# Nanobody variants against thymidine kinase

The target was thymidine kinase from the Terrabacteria group: MYFLNRNAKIGWVEVITGCMFAGKTEEFIRRIVRLSYAKFKIQVFKPAIDNRYSNDNVVSHSQKSIKAISVNNTKELLAKLAPYTDVVGIDEVQFFDNEIVKVADDLANKGIIVIVNGLDKDFRAEPFLNVEQLMSKAEEVKKLHAICVKCGNLANRTQRLINGKPANYHDPIVLIGEKDKYEARCRHCHEVVY

The starting nanobody, numbered sequentially along its chain, was: QLQLVESGGGLVQAGGSMRLSCAASGSISYDIMGWHRQAPGKQRELVAAILFGNPFYDDSVKGRFTISRDNTKNTVYLQMNSLKVEDTAVYYCARIRIDFPLKLYWGQGTQVTVSS

Predicted starting complex, target first:
């Protein structure tokens, strides 16, 4: 972000998005690490998908990691926000409740740099509404692409496979406990059964 | 502008091996890097691509070709084994910047000729 005659308390929202395997977590970690060298006070949050356990790390496919605070919802994120935080990172933002959109905007209005990372589309290639709204409110959006496993073209779709077959459009958006397999596909190779 | 320079092409006997290199003038750590080829009278086709540790291979080269990268040298490699006459082509290095608008950068190409 370029500064033009600014006071020190300017915040903004950055969105890193794309399908699975597009390198969102690597880019997220890269931005957070770069800001840590600038001596910003940084907190990173992630959703607690399994309520029995929390995970203290965000880990990329290349095995880089940073510490994160697992939270069940946006309310808990706010309760765990430390005073004088300069940067808030939010991993897997698509799994947060709809309040995350207003909270990210409010934090930016208070001079906090908000960096969010998440899927833009579910397995049906339909938008996650909270990510869609965050993209509209953000000063920066980076929409990453993966490599289609079928044809090698740029991929922006997350293909869900259940027992090696394309998932049903009416299947739950979030599956817990079962072995789903996901892969990156382009729009032409992406499949959903109705 | 980012420049891509291929090297390592030449003449090789069928069944042989060859390693292509693509040196980039800047960082490629966060980009999709790939190799394409164009045989005489044919369209340019994707051979292999890599994003971080995730490679893709065209079916015609699976098990014979290996794409890799060295981010400290900003270099992408294509190790080609068990070469066939059908692999004869000009091989192009490609870089995709996935910012809006999408930009595709090509090298100048390097000739690979596989003799029977």
């Amino acid at each position: 972000m370029y500064f033009l005659n600014r006071n020190a308390k300017i915040g903004w929202v950055e969105v890193i998005t794309g399908c699975m395997f597009a390198g969102k977590t690597e880019e997220f970690i890269r931005r957070i690490v770069r800001l840590s060298y600038a001596k910003f006070k940084i907190q990173v949050f992630k959703p607690a998908i399994d309520n029995r356990y929390s995970n203290d790390n965000v880990v990329s496919h290349s095995q880089k990691s940073i510490k994160a605070i697992s939270v069940n919802n946006t309310k808990e994120l706010l309760a765990k926000l430390a005073p004088y935080t300069d940067v808030v990172g939010i991993d897997e933002v698509q799994f947060f409740d709809n309040e995350i959109v207003k909270v990210a905007d409010d934090l930016a209005n208070k001079g906090i740099i908000v960096i969010v990372n998440g899927l833009d589309k579910d397995f049906r290639a339909e938008p996650f509404l909270n990510v869609e709204q965050l993209m509209s409110k953000a000063e920066e959006v980076k929409k990453l692409h993966a490599i289609c496993v079928k044809c090698g073209n740029l991929a922006n779709r997350t293909q869900r496979l259940i027992n090696g077959k394309p998932a049903n459009y009416h299947d739950p958006i979030v599956l817990i406990g079962e072995k789903d397999k996901y892969e990156a596909r382009c729009r032409h190779c992406h499949e959903v059964v109705y | 502008q980012l420049q891509l320079v291929e090297s390592g092409g030449g003449l090789v006997q069928a069944g042989g091996s060859m390693r292509l290199s693509c040196a980039a003038s800047g960082s490629i750590s966060y980009d999709i890097m790939g190799w394409h080829r164009q045989a005489p009278g044919k369209q340019r086709e994707l051979v292999a691509a890599i994003l971080f540790g995730n490679p893709f291979y065209d079916d015609s080269v699976k098990g014979r070709f290996t794409i890799s990268r060295d981010n400290t040298k900003n270099t992408v490699y294509l190790q080609m084994n068990s070469l066939k006459v059908e692999d004869t082509a000009v091989y192009y290095c490609a870089r995709i910047r996935i910012d809006f608008p999408l930009k595709l950068y090509w090298g100048q190409g390097t000739q690979v000729t596989v003799s029977s």

All structures and binding effects described here were predicted by computation, and none was measured.

## CDR1 and the target helix

The first variant, with phenylalanine in place of Tyr30 in CDR1, showed a predicted gain in affinity. The starting nanobody could not be placed reliably on the target, whereas Phe30 rested against Glu26 and Arg30 on a target helix. The rings differ only by a hydroxyl, which may have been awkward to accommodate there. This variant became the current lead.

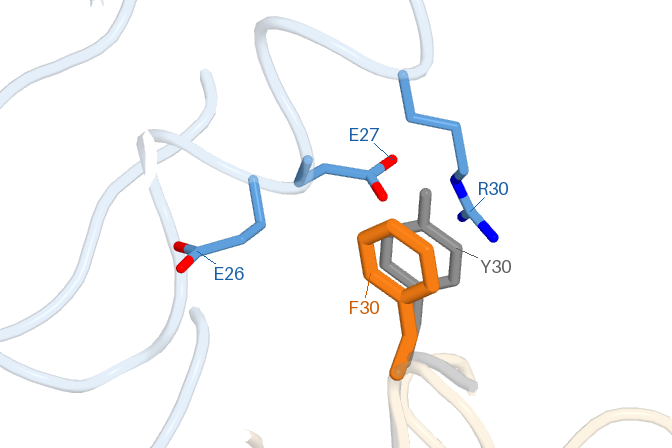
Phenylalanine in place of Tyr30 near target Glu26, Glu27 and Arg30, with the old side chain gray, the new one orange and target residues blue. Each close-up shows one of several predicted models, with close polar atoms joined by dashes; the description keeps to bonds found in a majority of the models.

For serine in place of Phe30, the prediction was much worse binding. The ring that had covered target Glu26 and Arg30 was gone, and no dependable pose remained. Charged side chains have nonpolar stems, and serine was probably too small and polar to cover them.

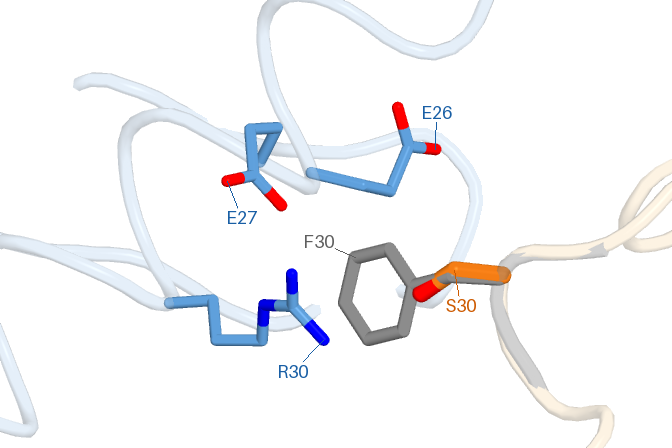
Serine in place of Phe30, laid onto the earlier pose beside target Glu26, Glu27 and Arg30.

## CDR2 and the target loops

In predicted binding, tyrosine in place of Leu51 was a large step backward from the current lead. Leucine had bridged Ala22 and Ile147, on separate target loops, but with tyrosine the nanobody's position became uncertain. The longer, rigid side chain may not have fitted this nonpolar space.

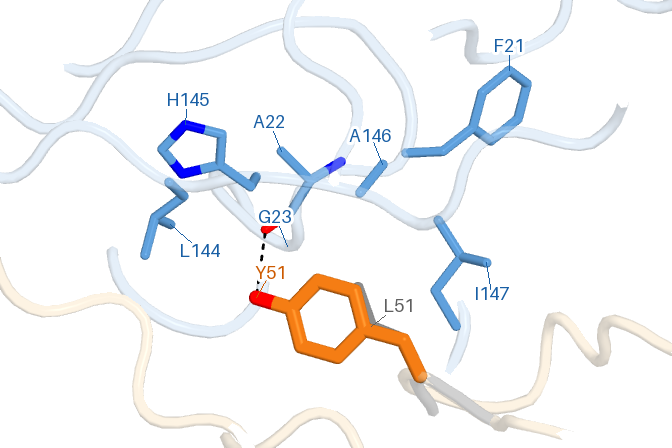
Tyrosine in place of Leu51, with target residues including Ala22, Ala146 and Ile147.

## CDR3 around target His145 and Leu154

Phenylalanine in place of Leu102 brought a gain in computed affinity. Leucine had only grazed target Leu154, while the ring lay against both Leu154 and His145, plausibly because its broad face spanned them. Binder Pro101 lost its contact with His145, but binder Ile98 gained backbone hydrogen bonds to that residue, and binder Asp99 met target Lys142. Phe102 joined Phe30 in the current lead.

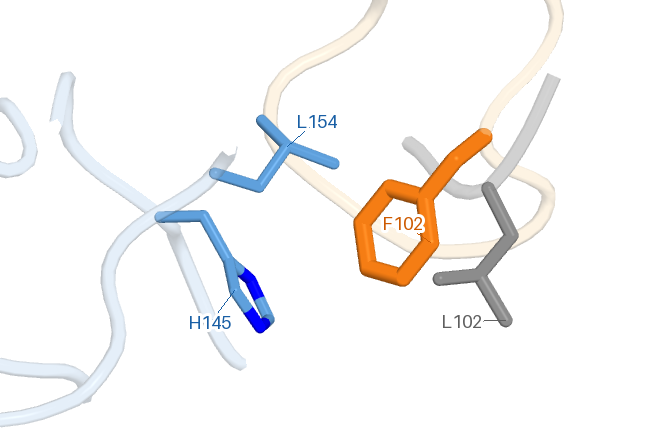
Phenylalanine in place of Leu102 beside target His145 and Leu154.

Serine in place of Asp99, together with isoleucine in place of Phe102, was predicted to be much worse. Serine kept the contact with target Lys142, while isoleucine retained target Leu154 but no longer reached His145. Losing the ring was a plausible cause, although the two replacements were not tested separately.

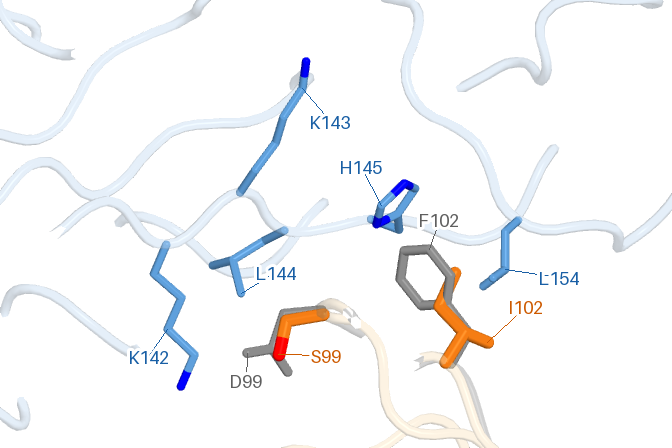
Serine in place of Asp99 and isoleucine in place of Phe102, near target Lys142, His145 and Leu154.

In modelled binding, tyrosine in place of Phe102 fell behind the current lead. It preserved the contacts with target His145 and Leu154 and even added a hydrogen bond to His145, so the contacts did not explain the loss. One possibility is that the new bond failed to repay the cost of stripping water from the hydroxyl.

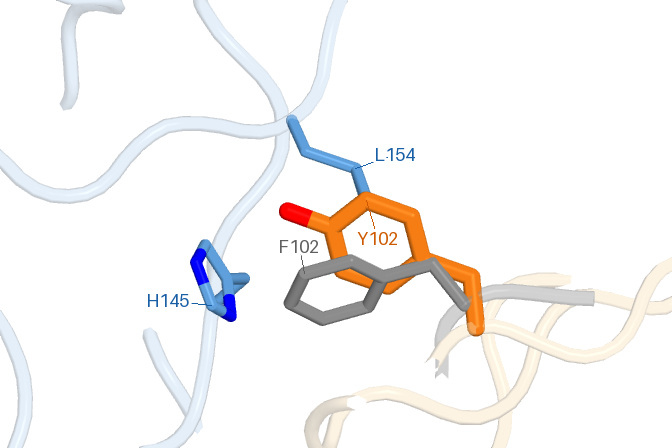
Tyrosine in place of Phe102 beside target His145 and Leu154.

Tyrosine in place of Ile98 left predicted affinity about the same. Both side chains touched target Leu144, and tyrosine also reached Lys142 and Glu27, hydrogen bonding to the latter. However, the backbone hydrogen bonds to target His145 disappeared. Binder Pro101 regained His145 while binder Asp99 left Lys142. The gains and losses apparently cancelled, and the current lead kept Ile98.

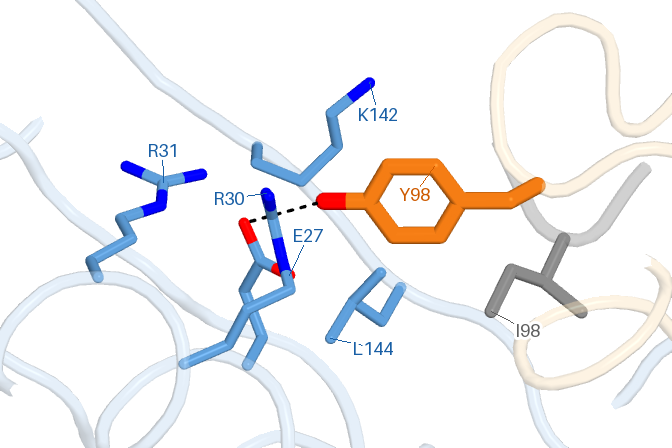
Tyrosine in place of Ile98 near target Glu27, Lys142 and Leu144, with the old binder laid onto the new pose.

For arginine in place of Ile96, the computed verdict was worse. Either residue leaned on target Leu154. Elsewhere, binder Asp99 exchanged simple contact with target Lys142 for a salt bridge, and binder Leu51 and Pro101 picked up target Ala146 and His145, respectively. These apparent gains did not account for the decline, and the variant was set aside.

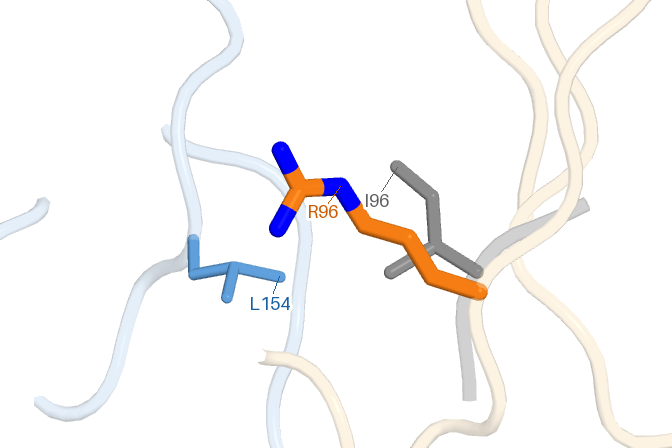
Arginine in place of Ile96 beside target Leu154.

## The CDR1 and CDR2 surface

Serine in place of Phe30, now with Phe102 present, was a large step backward in predicted binding. In the current lead the ring lay across target Glu26, Glu27 and Arg30, and without it the model found no convincing arrangement. The altered CDR3 evidently could not make up for that patch.

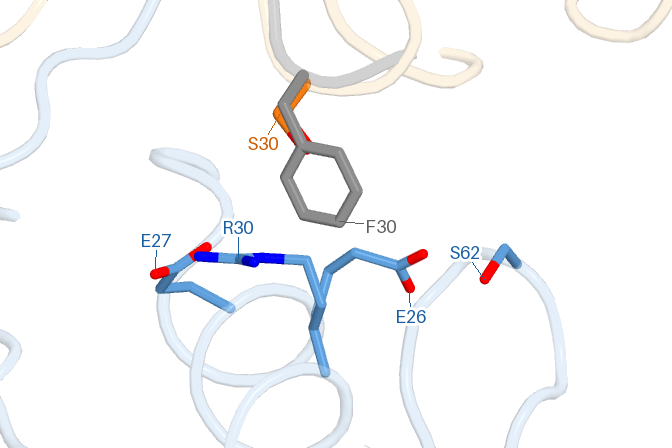
Serine in place of Phe30 near target Glu26, Glu27, Arg30 and Ser62.

A variant with serine in place of Phe30 and glycine in place of Phe102 suffered a large loss in computed affinity. It removed one ring from the target helix and another from target His145 and Leu154, leaving no trustworthy pose. Ser30 alone had already been very damaging, so the share due to glycine could not be judged.

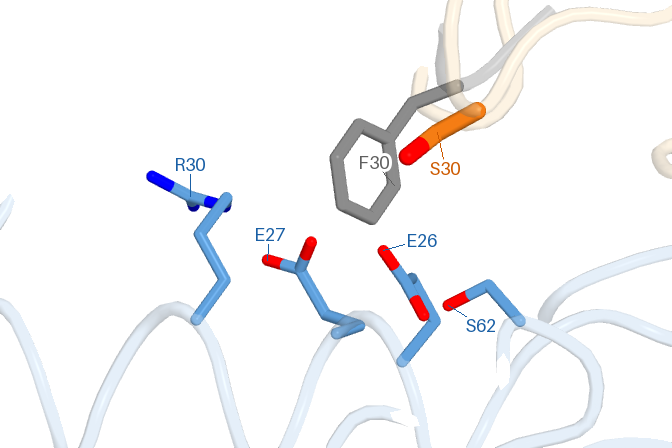
Serine in place of Phe30 in the double variant, near target Glu26, Glu27, Arg30 and Ser62.

Tyrosine in place of Ala49 in CDR2 was predicted to bind much worse. Alanine had just brushed target Ile147, and with tyrosine the complex could not be modelled with confidence. A light contact need not mean spare room, and the large ring may have crowded the target loop or the nanobody itself.

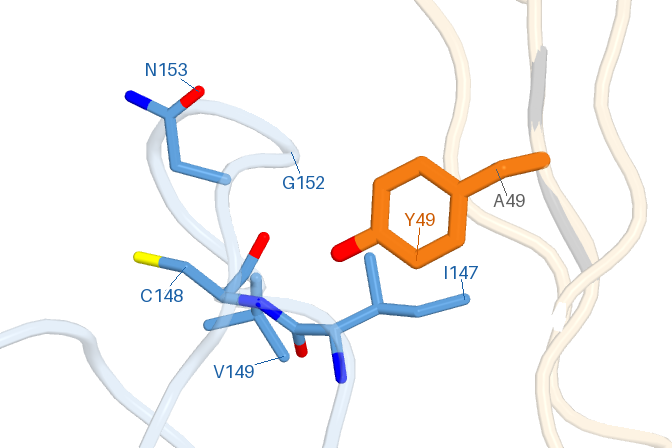
Tyrosine in place of Ala49, laid onto the earlier pose near target Ile147, Val149 and Gly152.

In expected binding, histidine in place of Phe30 combined with tyrosine in place of Phe52 was a step down. His30 kept target Arg30 but lost Glu26 and Glu27, whereas Tyr52 touched target Gly23 and Glu26 as phenylalanine had. Binder Ile96 also lost target Leu154, while binder Leu51 and Ile98 gained packing against Ala146 and His145, respectively. Poorer coverage of the helix may have mattered, but neither replacement could be blamed alone.

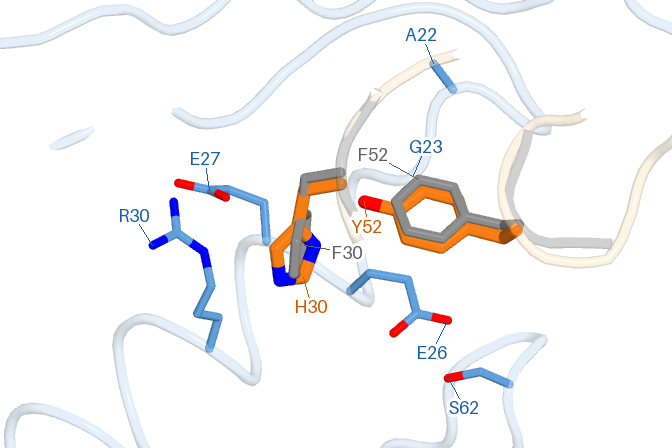
Histidine in place of Phe30 and tyrosine in place of Phe52, near target Gly23, Glu26, Glu27 and Arg30.

Glutamine in place of Asn54 produced essentially no change in predicted affinity. Asparagine had made a glancing contact with target Ile147, and the longer amide settled against target Phe21 instead. That exchange seemed to be worth little, and Asn54 stayed.

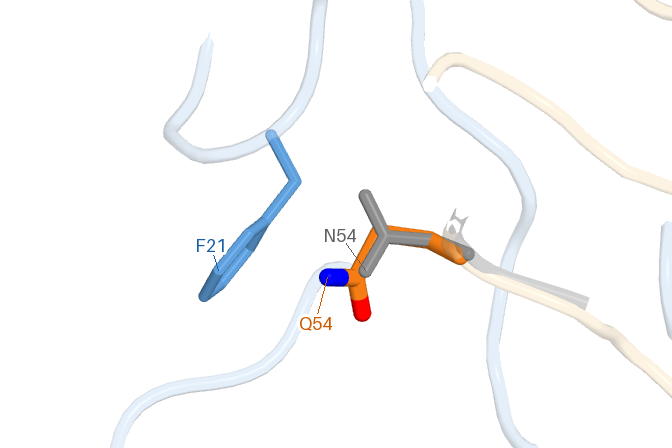
Glutamine in place of Asn54 beside target Phe21.

## CDR3 between the target helix and strand

For arginine in place of Ile96 together with tyrosine in place of Ile98, the prediction was better binding. Arg96 maintained the contact with target Leu154. Tyr98 kept target Leu144 and gave up the backbone bonds to His145, but lay against Glu27 and Lys142, with a hydrogen bond to the former and a backbone hydrogen bond to the latter. Binder Pro101 gained Leu154, and binder Asp99 lost Lys142.

Separately, Arg96 had been unfavorable and Tyr98 neutral, so the benefit belonged to the pair. Neither single variant had shown the Tyr98 backbone bond or the Pro101 contact with Leu154, which suggested that together they seated the loop differently. Both were carried into the current lead.

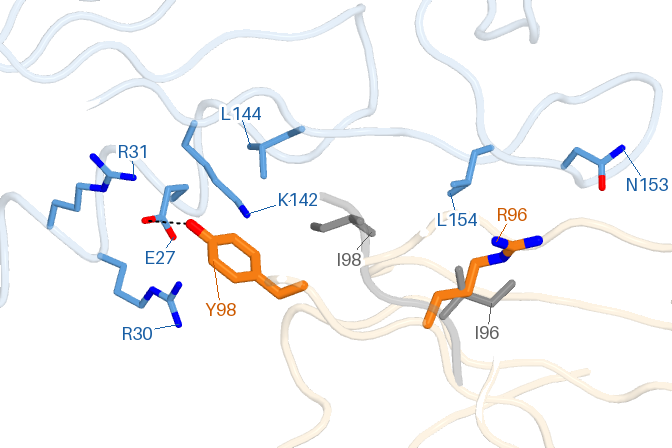
Arginine in place of Ile96 and tyrosine in place of Ile98 near target Glu27, Lys142, Leu144 and Leu154, with the old binder laid onto the new pose.

## CDR2 and CDR3 side chains and backbone

In computed binding, arginine in place of Phe52 fell far behind the current lead. The ring had sat against target Gly23 and Glu26, and the arginine variant had no well-defined placement. Although a nearby glutamate might attract a positive charge, a flat ring probably suited the exposed backbone at glycine better.

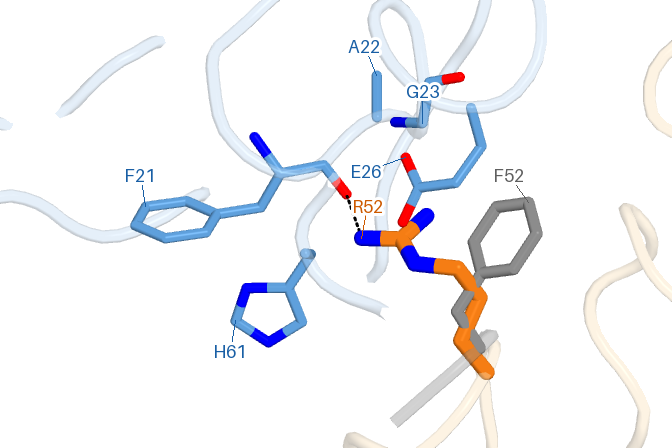
Arginine in place of Phe52, with target residues including Gly23, Glu26 and His61.

Leucine in place of Tyr98, with serine in place of Pro101, caused a large loss in modelled affinity. Tyrosine had linked target Glu27 to Lys142 and Leu144, and proline had touched target His145 and Leu154. No reliable pose survived the change. Leucine lacks a hydrogen-bonding side chain and serine restrains a loop less than proline, so either could have contributed.

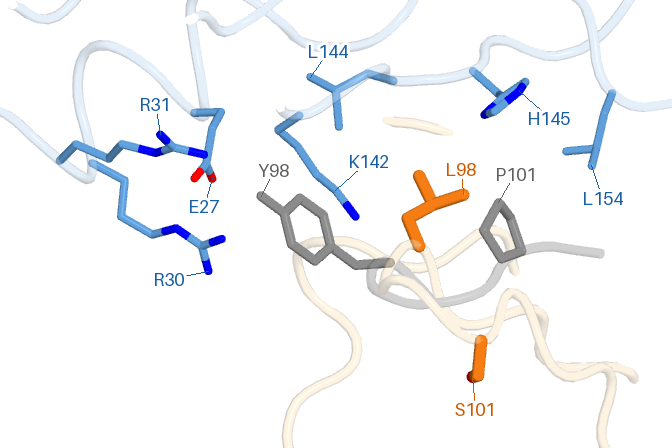
Leucine in place of Tyr98 and serine in place of Pro101, laid onto the earlier pose near target Glu27, Lys142, Leu144, His145 and Leu154.

Tyrosine in place of Phe52, this time alone, was predicted to be worse. The ring still met target Gly23 and Glu26, but binder Phe30 and Tyr98 both lost target Glu27, and the Tyr98 hydrogen bond moved from there to target Arg30. The added hydroxyl may have shifted the nanobody enough to disturb its other loops.

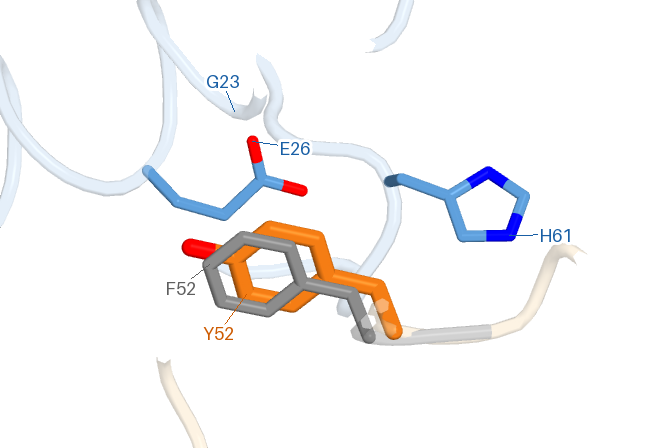
Tyrosine in place of Phe52 near target Gly23, Glu26 and His61.

In predicted binding, proline in place of Gly53 was a large step backward from the current lead. Both residues only skimmed target His61, so the contacts offered no explanation. Glycine can adopt backbone angles forbidden to proline, and CDR2 may have depended on that freedom.

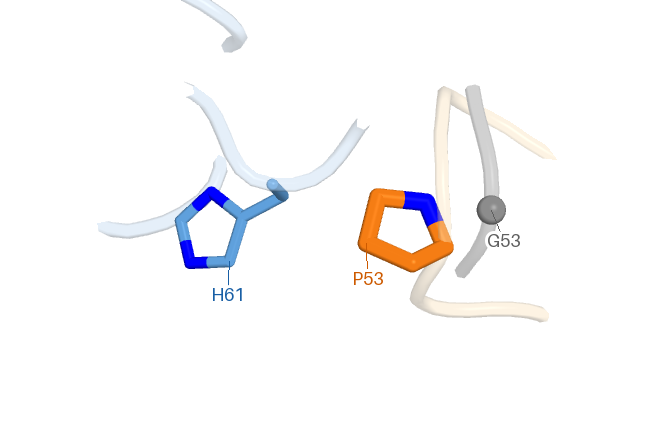
Proline in place of Gly53 beside target His61.

## The interface as a whole

The best design carried Phe30, Arg96, Tyr98 and Phe102. It had a confidently modelled interface and was predicted to bind far better than the starting nanobody.

Its sequence was: QLQLVESGGGLVQAGGSMRLSCAASGSISFDIMGWHRQAPGKQRELVAAILFGNPFYDDSVKGRFTISRDNTKNTVYLQMNSLKVEDTAVYYCARRRYDFPFKLYWGQGTQVTVSS

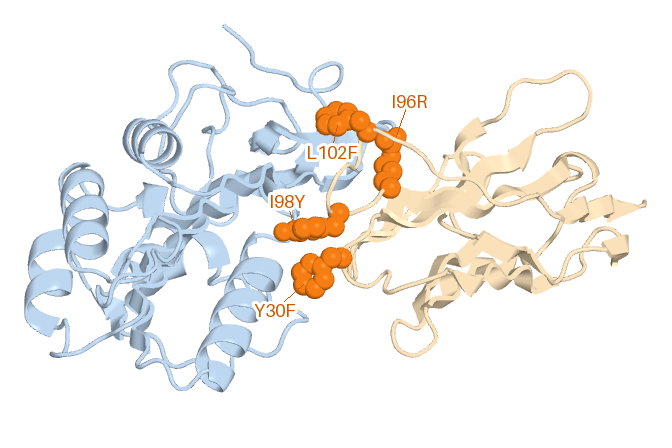
The whole final complex, with the target pale blue, the binder pale orange and the side chains that differ from the start as orange spheres.

The predictions favored a binder with phenylalanine at three sites: position 30 over target Glu26, Glu27 and Arg30, position 52 against Gly23 and Glu26, and position 102 across His145 and Leu154. They also favored Tyr98 bridging the target's helix and strand, provided that Arg96 accompanied it. Nonpolar binder residues completed the surface, with Ile32, Leu51 and Phe56 around target Ile147, framework Leu46 on Gly152, and Pro101 against His145 and Leu154. Of these supporting residues, only Leu51 was varied alone.

The predictions argued against serine at binder position 30, arginine at 52, and even the modest change to tyrosine at any of the three phenylalanine sites. They likewise disfavored bulky tyrosine at 49 or 51 and proline at 53. Overall, they favored rings where the target offered a surface to cover, smaller aliphatic side chains at 49 and 51, and a glycine retained in CDR2.